# Design review: a nanobody against a RidA family protein

The target was a member of the RidA protein family, with this sequence: MKTIHTDKAPAAVGPYSQAKIAGGFLFASGQVPINPETATVIEGGIEAQTEQVCKNIEAVLTEAGTDFSKVVKTTCFLADINDFKAFNEVYANYFISKPARSCVAVKDLPLGVSVEVEIIAEV

The binder was a nanobody (VHH), which started from this sequence: EVQLLESGGGEVQPGGSLRLSCAASGFTIDDSIMSWYRQAPGKQREWVSTIHAYGKTNYAESVKGRFTISRDNAKNTLYLQMSSLRAEDTAVYYCARLGIDDSTRRRGAHLVWGQGTLVTVKP

A model of the two together, with the target as the first chain:
């Protein structure tokens, strides 16, 4: 089992890793729209936040030696289901493999963000 | 209990210098991500600087080259050395910690704030 860490994604600030590799798959923690260099939440609404989430996921994928074409599952958490269309427009630019997906609205997200995305990918 | 207490604010002439301090309790500053933010009258709180647990620092463009973030792990204290101060630096300055707060017992990132210290740069 391999632990994945990169400074190009938000650092883990608790009892978790950015991702683990086991059994030929990458299991990544949910990504939130935090700029990994400044440790700040991205302002500018759902489109800007989703863009940063995807960039953070890209950094984890790259560190693991894989890419968006190998993503098999996403789990998407929205603060407001009415953001789905705008979220999906950005999401579609990155998740080109069309992974299996759950997308739900939730009561609360860390730091009051609008979106969090968790992935599983082949390595 | 996680607490942050800022001090060192005051009035200063343009071109002057001040050092802000943020005394931390309830956690160890050297394994946390720490930041300074500021809020000018009538404006939203804006990010100023971050120091990562492993020592990397980042600065907002408006303060780069004039402000230096640092910490003293023995005193569990964060600092912001401000020099070449300008009128637009007038604000309440806040110390912040990105981490997991024991009192919330939540997974994921949580941001804790101090009460702030006022810096006024005279015209």

The site lay in the target's loops, chiefly around D7, V13 to Y16, P36 to V41, and P110 to L111. Numbering is sequential along each chain and follows no antibody scheme. Nothing was measured: all structures were computed, and every verdict on binding came from a predicted interface score.

In the starting model, the binder's CDR2 and framework residues Y37 and W47 met target E37, T38 and T40, while CDR2 also reached target D7. Binder I33 in CDR1 rested against target V13, and CDR3 spanned target V13, G14, D108 and L111.

## 1. Positions 54 and 99

The first variant combined Y to H at position 54 in CDR2 with G to L at position 99 in CDR3, and came out behind the start in the prediction. Binder Y54 had lain against target D7 and hydrogen-bonded to it, while G99 had grazed target V13. The variant could not be placed reliably, so the contacts did not explain the loss. The start remained the running best.

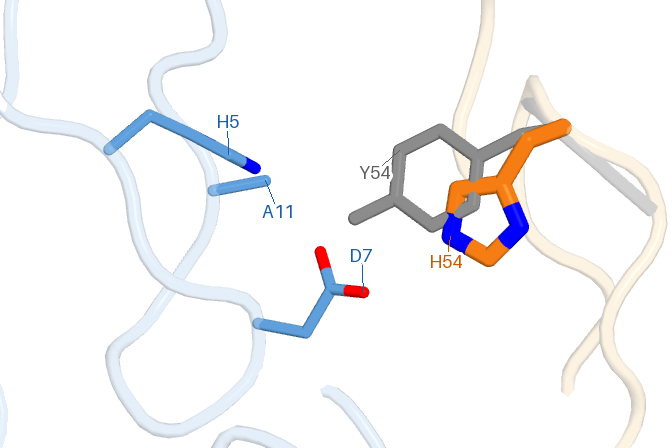
Y to H at position 54 is overlaid on the earlier pose, with the old side chain gray, the new one orange, and target H5, D7 and A11 blue. In every panel, a dashed line is a polar contact in that particular model; the description keeps to bonds found in a majority of the models.

## 2. Position 110

H to A at position 110 in CDR3 was predicted to impair binding and was dropped. The histidine had only brushed target L111, yet the alanine variant had no dependable pose. The ring may have helped to shape CDR3.

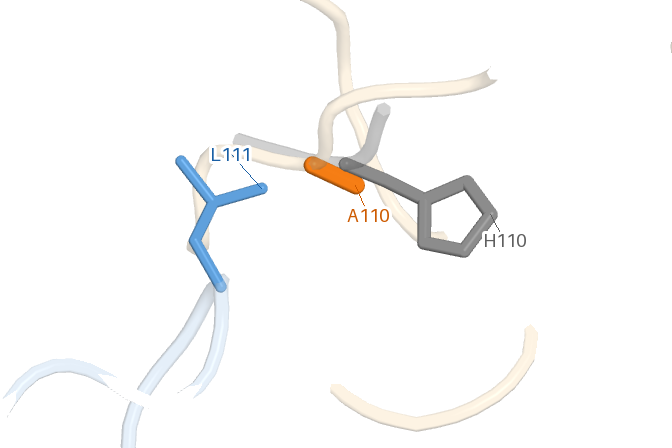
H to A at position 110 is shown beside target L111.

## 3. Position 100

I to S at position 100 in CDR3 was predicted to improve binding and became part of the running best. Isoleucine had leaned on target V13 and G14. Serine instead hydrogen-bonded to the V13 backbone through both its own backbone and its hydroxyl. This stretch of exposed target backbone probably suited a small polar residue better than a larger hydrocarbon.

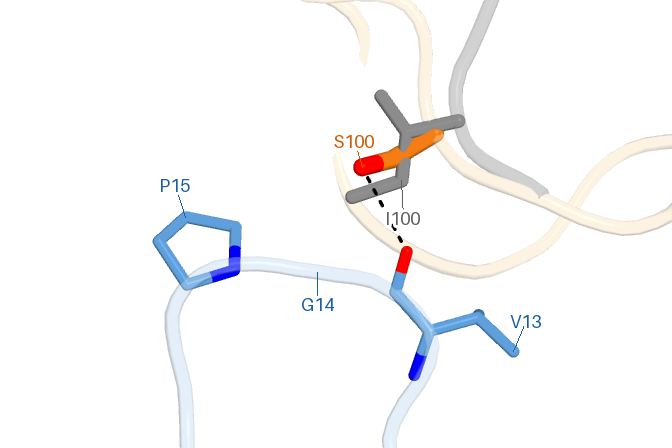
I to S at position 100 is shown with target V13, G14 and P15.

## 4. Positions 52 and 56

H to M at position 52 with K to Y at position 56, both in CDR2, was far inferior by the score and was discarded. Binder H52 had hydrogen-bonded to the backbone of target E37, and K56 had formed a salt bridge with its side chain. No reliable pose emerged. Methionine lacks a side-chain hydrogen-bond donor and tyrosine lacks the charge, so either could have been responsible.

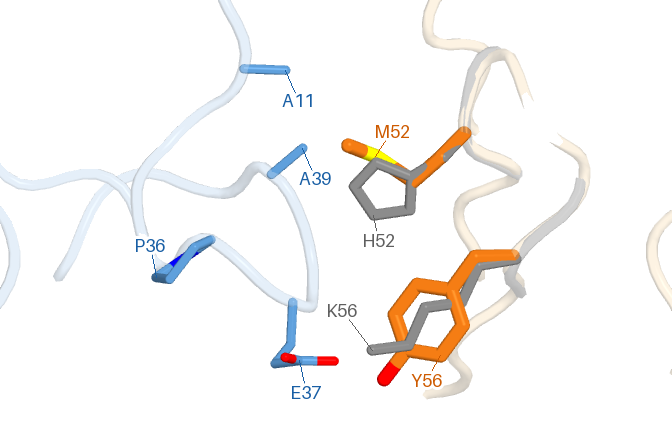
H to M at position 52 and K to Y at position 56 are overlaid on the earlier pose near target P36, E37 and A39.

## 5. Positions 98 and 100

Pairing L to M at position 98 with S to Q at position 100 put the variant far behind in the prediction, and neither was kept. In CDR3, L98 had sat against target L111 and S100 had bonded to the target V13 backbone. Longer, more flexible side chains may have fitted poorly, but the new placement was too uncertain to tell.

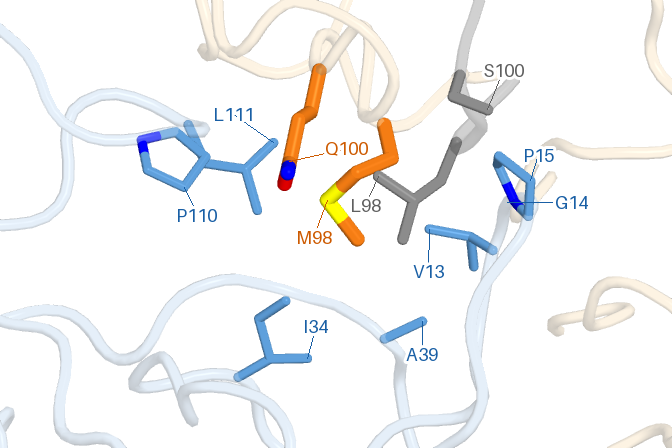
L to M at position 98 and S to Q at position 100 appear with target V13, G14, I34 and L111.

## 6. Positions 56 and 111

K to R at position 56, together with L to Y at position 111 in CDR3, was predicted to be strongly deleterious, so the running best stood. Binder K56 had paired with target E37, and binder L111 had touched the target's own L111. Both replacements were bulkier, although arginine kept the charge. Without a trustworthy pose, the cause stayed unresolved.

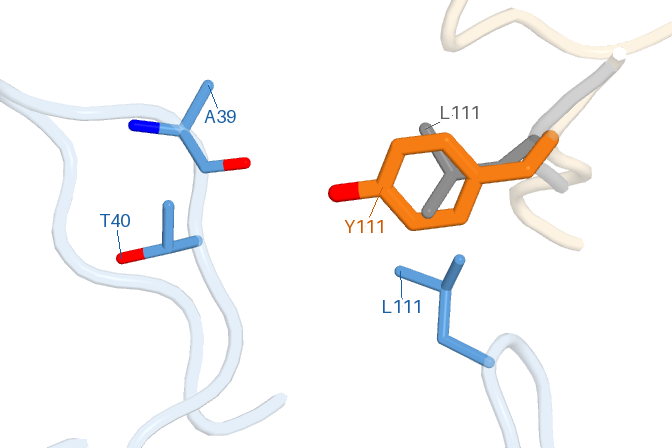
L to Y at binder position 111 is overlaid on the earlier pose near target A39, T40 and L111.

## 7. Position 98

L to V at position 98 was predicted to impair binding severely and was rejected. Leucine had made hydrophobic contact with target L111, whereas the valine variant found no convincing placement. Valine is also nonpolar, but shorter and branched nearer the backbone, which suggested that reach and shape mattered here.

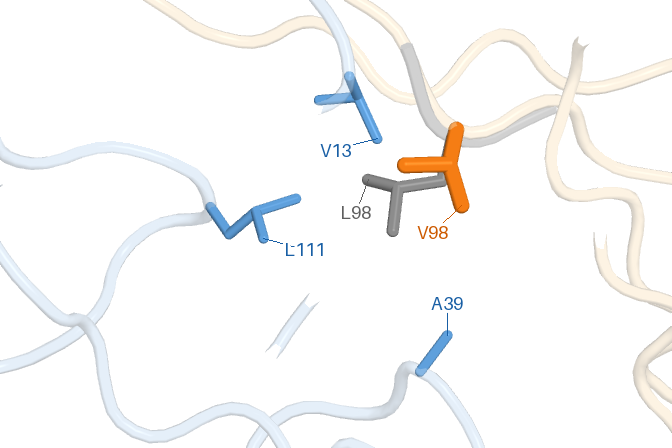
L to V at position 98 is overlaid on the earlier pose among target V13, A39 and L111.

## 8. Positions 109 and 111

With A to L at position 109 and L to R at position 111, both in CDR3, the variant came out far ahead in the prediction and became the running best. Binder A109 had reached only target L111, while leucine covered target P110 as well. Binder R111 exchanged the old contact with target L111 for a hydrogen bond to the target A39 backbone. Wider nonpolar coverage, the new bond or both could have supplied the gain.

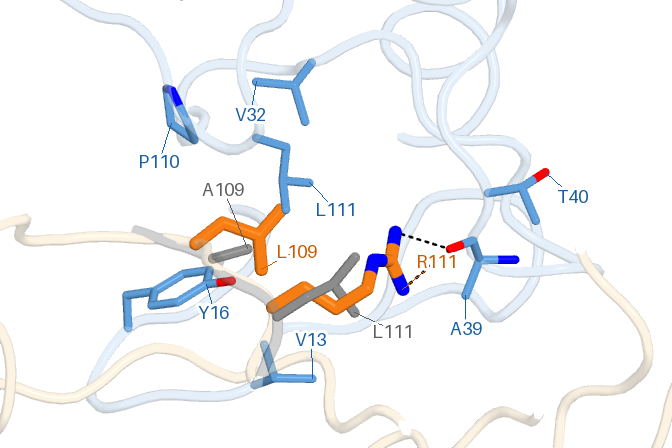
A to L at position 109 and L to R at position 111 appear with target A39, T40, P110 and L111.

## 9. Position 54

Y to N at position 54 was superior by the score and was carried forward. In the running best, the tyrosine had rested on target D7 without its original hydrogen bond, and asparagine scarcely reached that residue. The contacts did not explain the gain, though a smaller polar group may have been easier to accommodate beside the aspartate.

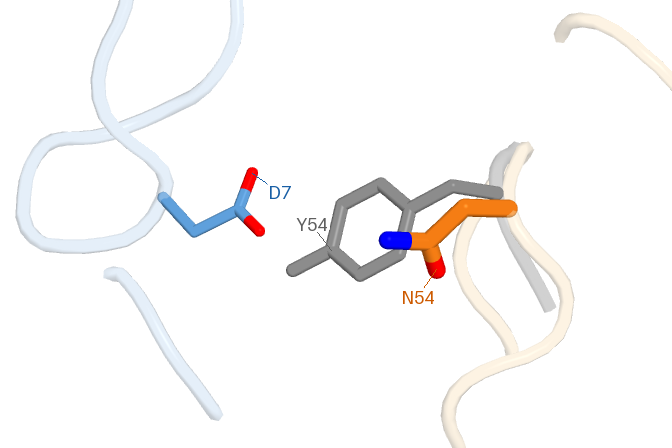
Y to N at position 54 is shown beside target D7.

## 10. Position 100

S to T at position 100 was predicted to be neutral, so serine stayed. Serine had contacted target V13 and hydrogen-bonded to the backbones of V13 and G14, whereas threonine simply lay against G14. Those particular bonds therefore seemed replaceable when the residue remained small and polar.

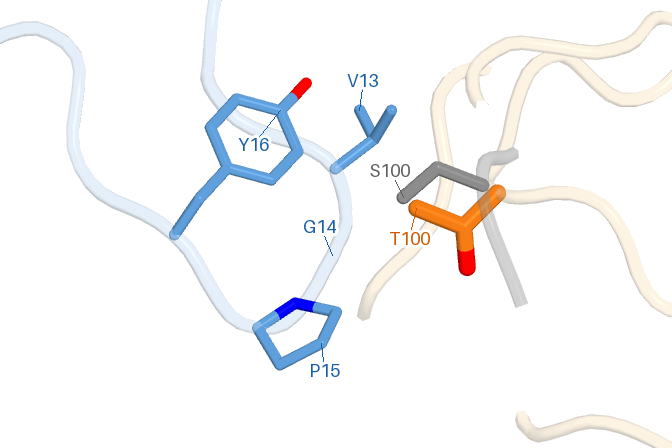
S to T at position 100 is shown along target V13, G14, P15 and Y16.

## 11. Position 54

N to H at position 54 came out about level in the prediction, and asparagine was retained. Both polar side chains only skimmed target D7, consistent with little change at the interface.

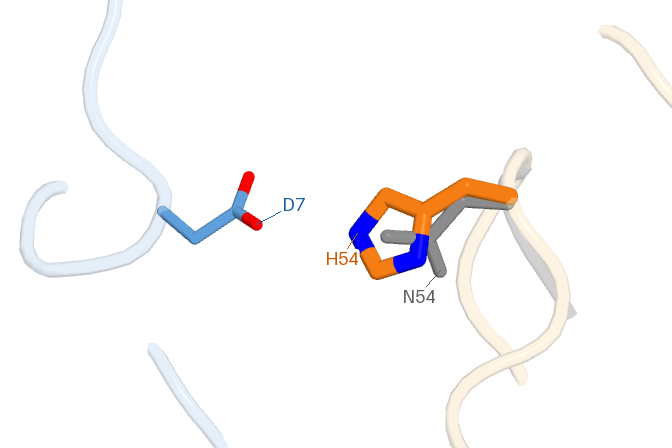
N to H at position 54 is shown next to target D7.

## 12. Positions 33 and 58

I to V at position 33 in CDR1 and N to A at position 58 in CDR2 were together predicted to be beneficial, and both entered the running best. Valine preserved isoleucine's contact with target V13, while position 58 shifted from target E37 to T38. Elsewhere, binder N54 gained a hydrogen bond and K56 a salt bridge, both with target D7. The smaller side chains may have let CDR2 settle differently, but neither could be credited alone.

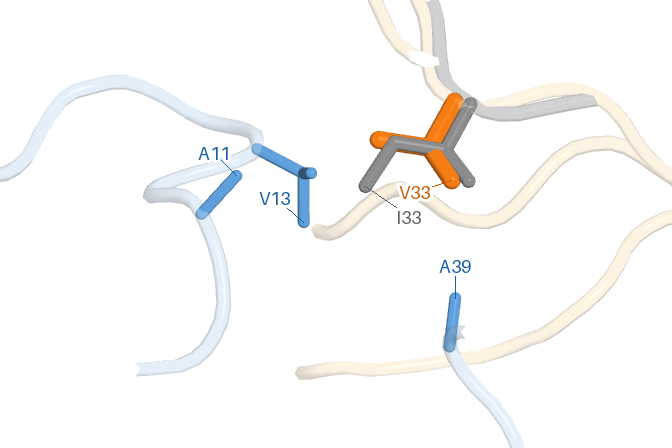
I to V at position 33 is shown with target A11, V13 and A39.

## 13. Positions 52 and 56

H to V at position 52 plus K to Y at position 56 fell far behind in the prediction and was set aside. Binder H52 had bonded to the target E37 backbone, and K56 had by then paired with target D7. The variant lacked a credible pose, plausibly because it removed a hydrogen-bonding group and a charge together.

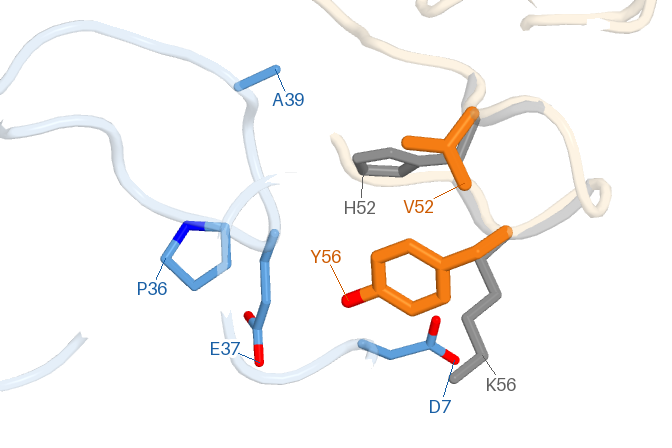
H to V at position 52 and K to Y at position 56 are overlaid on the earlier pose near target D7, P36 and E37.

## 14. Positions 56 and 98

Combining K to R at position 56 with L to K at position 98 was predicted to impair binding greatly, and neither was adopted. The original residues had supplied the salt bridge to target D7 and a nonpolar contact with target L111. The new arrangement was uncertain. A charge in hydrophobic surroundings was a likely cost, although arginine could also have contributed.

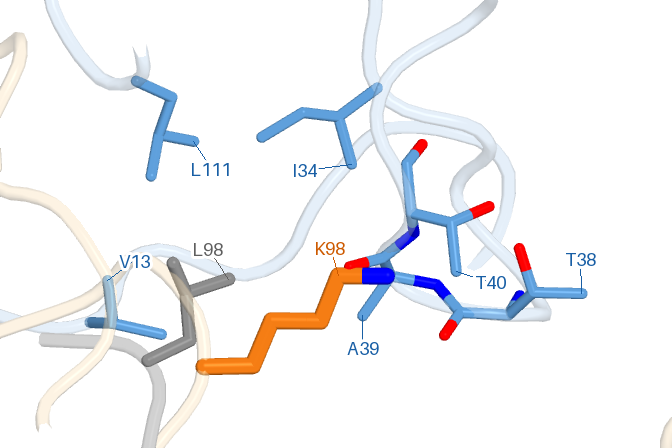
L to K at position 98 is overlaid on the earlier pose among target V13, I34, A39 and L111.

## 15. Positions 50 and 98

The variant with T to I at position 50 in CDR2 and L to K at position 98 was far inferior by the score, leaving the running best unchanged. Binder T50 had nestled against target T38 and hydrogen-bonded to its backbone. Isoleucine lacked the hydroxyl for that bond, and lysine again replaced the leucine facing target L111. No reliable pose helped to separate the effects.

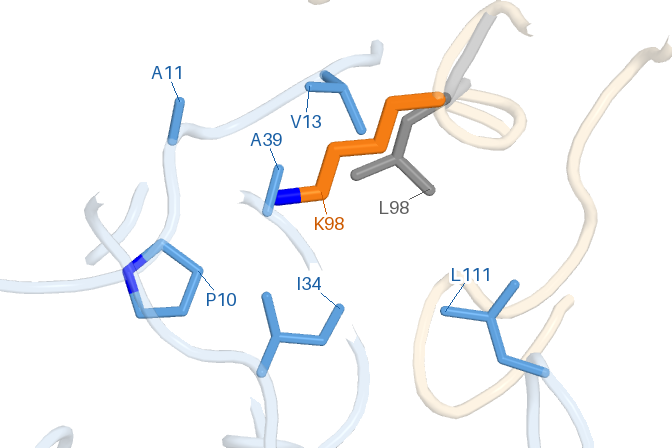
L to K at position 98 is overlaid on the earlier pose with target A11, V13, I34 and L111.

## 16. Position 99

G to L at position 99 left predicted binding about the same, so glycine stayed. Both residues made only glancing contact with target V13, suggesting that the added side chain lay mostly outside the interface. H54 and L99 had now each been tolerated separately, so the first variant's loss may have depended on their combination or on the earlier sequence.

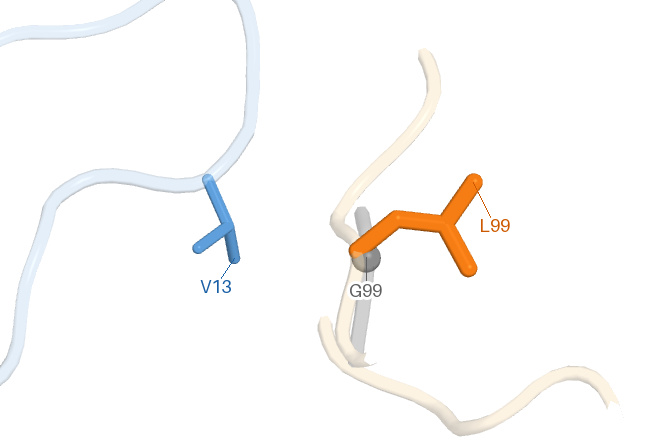
G to L at position 99 is shown beside target V13.

## 17. Positions 98 and 99

L to V at position 98 with G to Q at position 99 was predicted to be strongly deleterious and was not kept. Valine lost leucine's contact with target L111 and, like either residue at position 99, merely grazed target V13. Binder V33 lost target V13, and binder L109 left target P110 for V13 and a backbone hydrogen bond with target L111, which binder R111 also met. Given the earlier result for valine alone, shortening position 98 was the likelier cause of the loss.

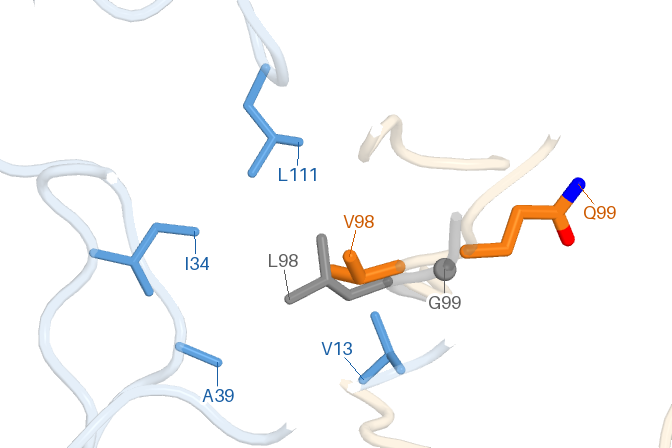
L to V at position 98 and G to Q at position 99 appear with target V13, I34, A39 and L111.

## The best design and what the target wants

Variant 12 was the overall best, far ahead of the start in the prediction and with a confidently modelled interface. It differed from the start by V33, N54, A58, S100, L109 and R111.

Its sequence was: EVQLLESGGGEVQPGGSLRLSCAASGFTIDDSVMSWYRQAPGKQREWVSTIHANGKTAYAESVKGRFTISRDNAKNTLYLQMSSLRAEDTAVYYCARLGSDDSTRRRGLHRVWGQGTLVTVKP

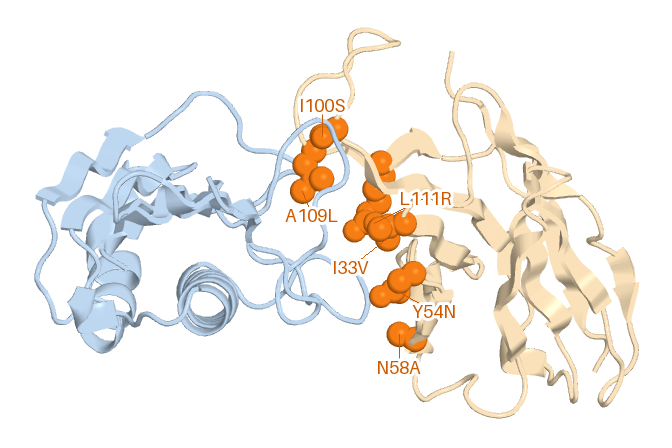
The whole final complex is shown with the target pale blue, the binder pale orange, and side chains that differ from the start as orange spheres.

The predictions favored hydrophobic side chains against the target's nonpolar residues: binder L98 on target L111, L109 across target P110 and L111, and V33 on target V13. Around these, they favored polar groups facing target backbone, with serine or threonine at binder position 100 beside target V13 and G14, and R111 reaching target A39.

Binder W47, T50 and H52 held the backbone of target E37 and T38 in the final model, with the small A58 alongside. Near target D7, the predictions favored asparagine or histidine at binder position 54, and K56 supplied a positive charge. Positions 50, 52 and 56 were changed only in paired substitutions, so their individual importance remained an inference.

The changes to avoid, by these predictions, were returning to tyrosine at position 54 or isoleucine at position 100, trimming H110 to alanine, and replacing H52 and K56 together. Above all, they favored keeping leucine at position 98, since every variant that made it shorter, more flexible or charged fell far behind.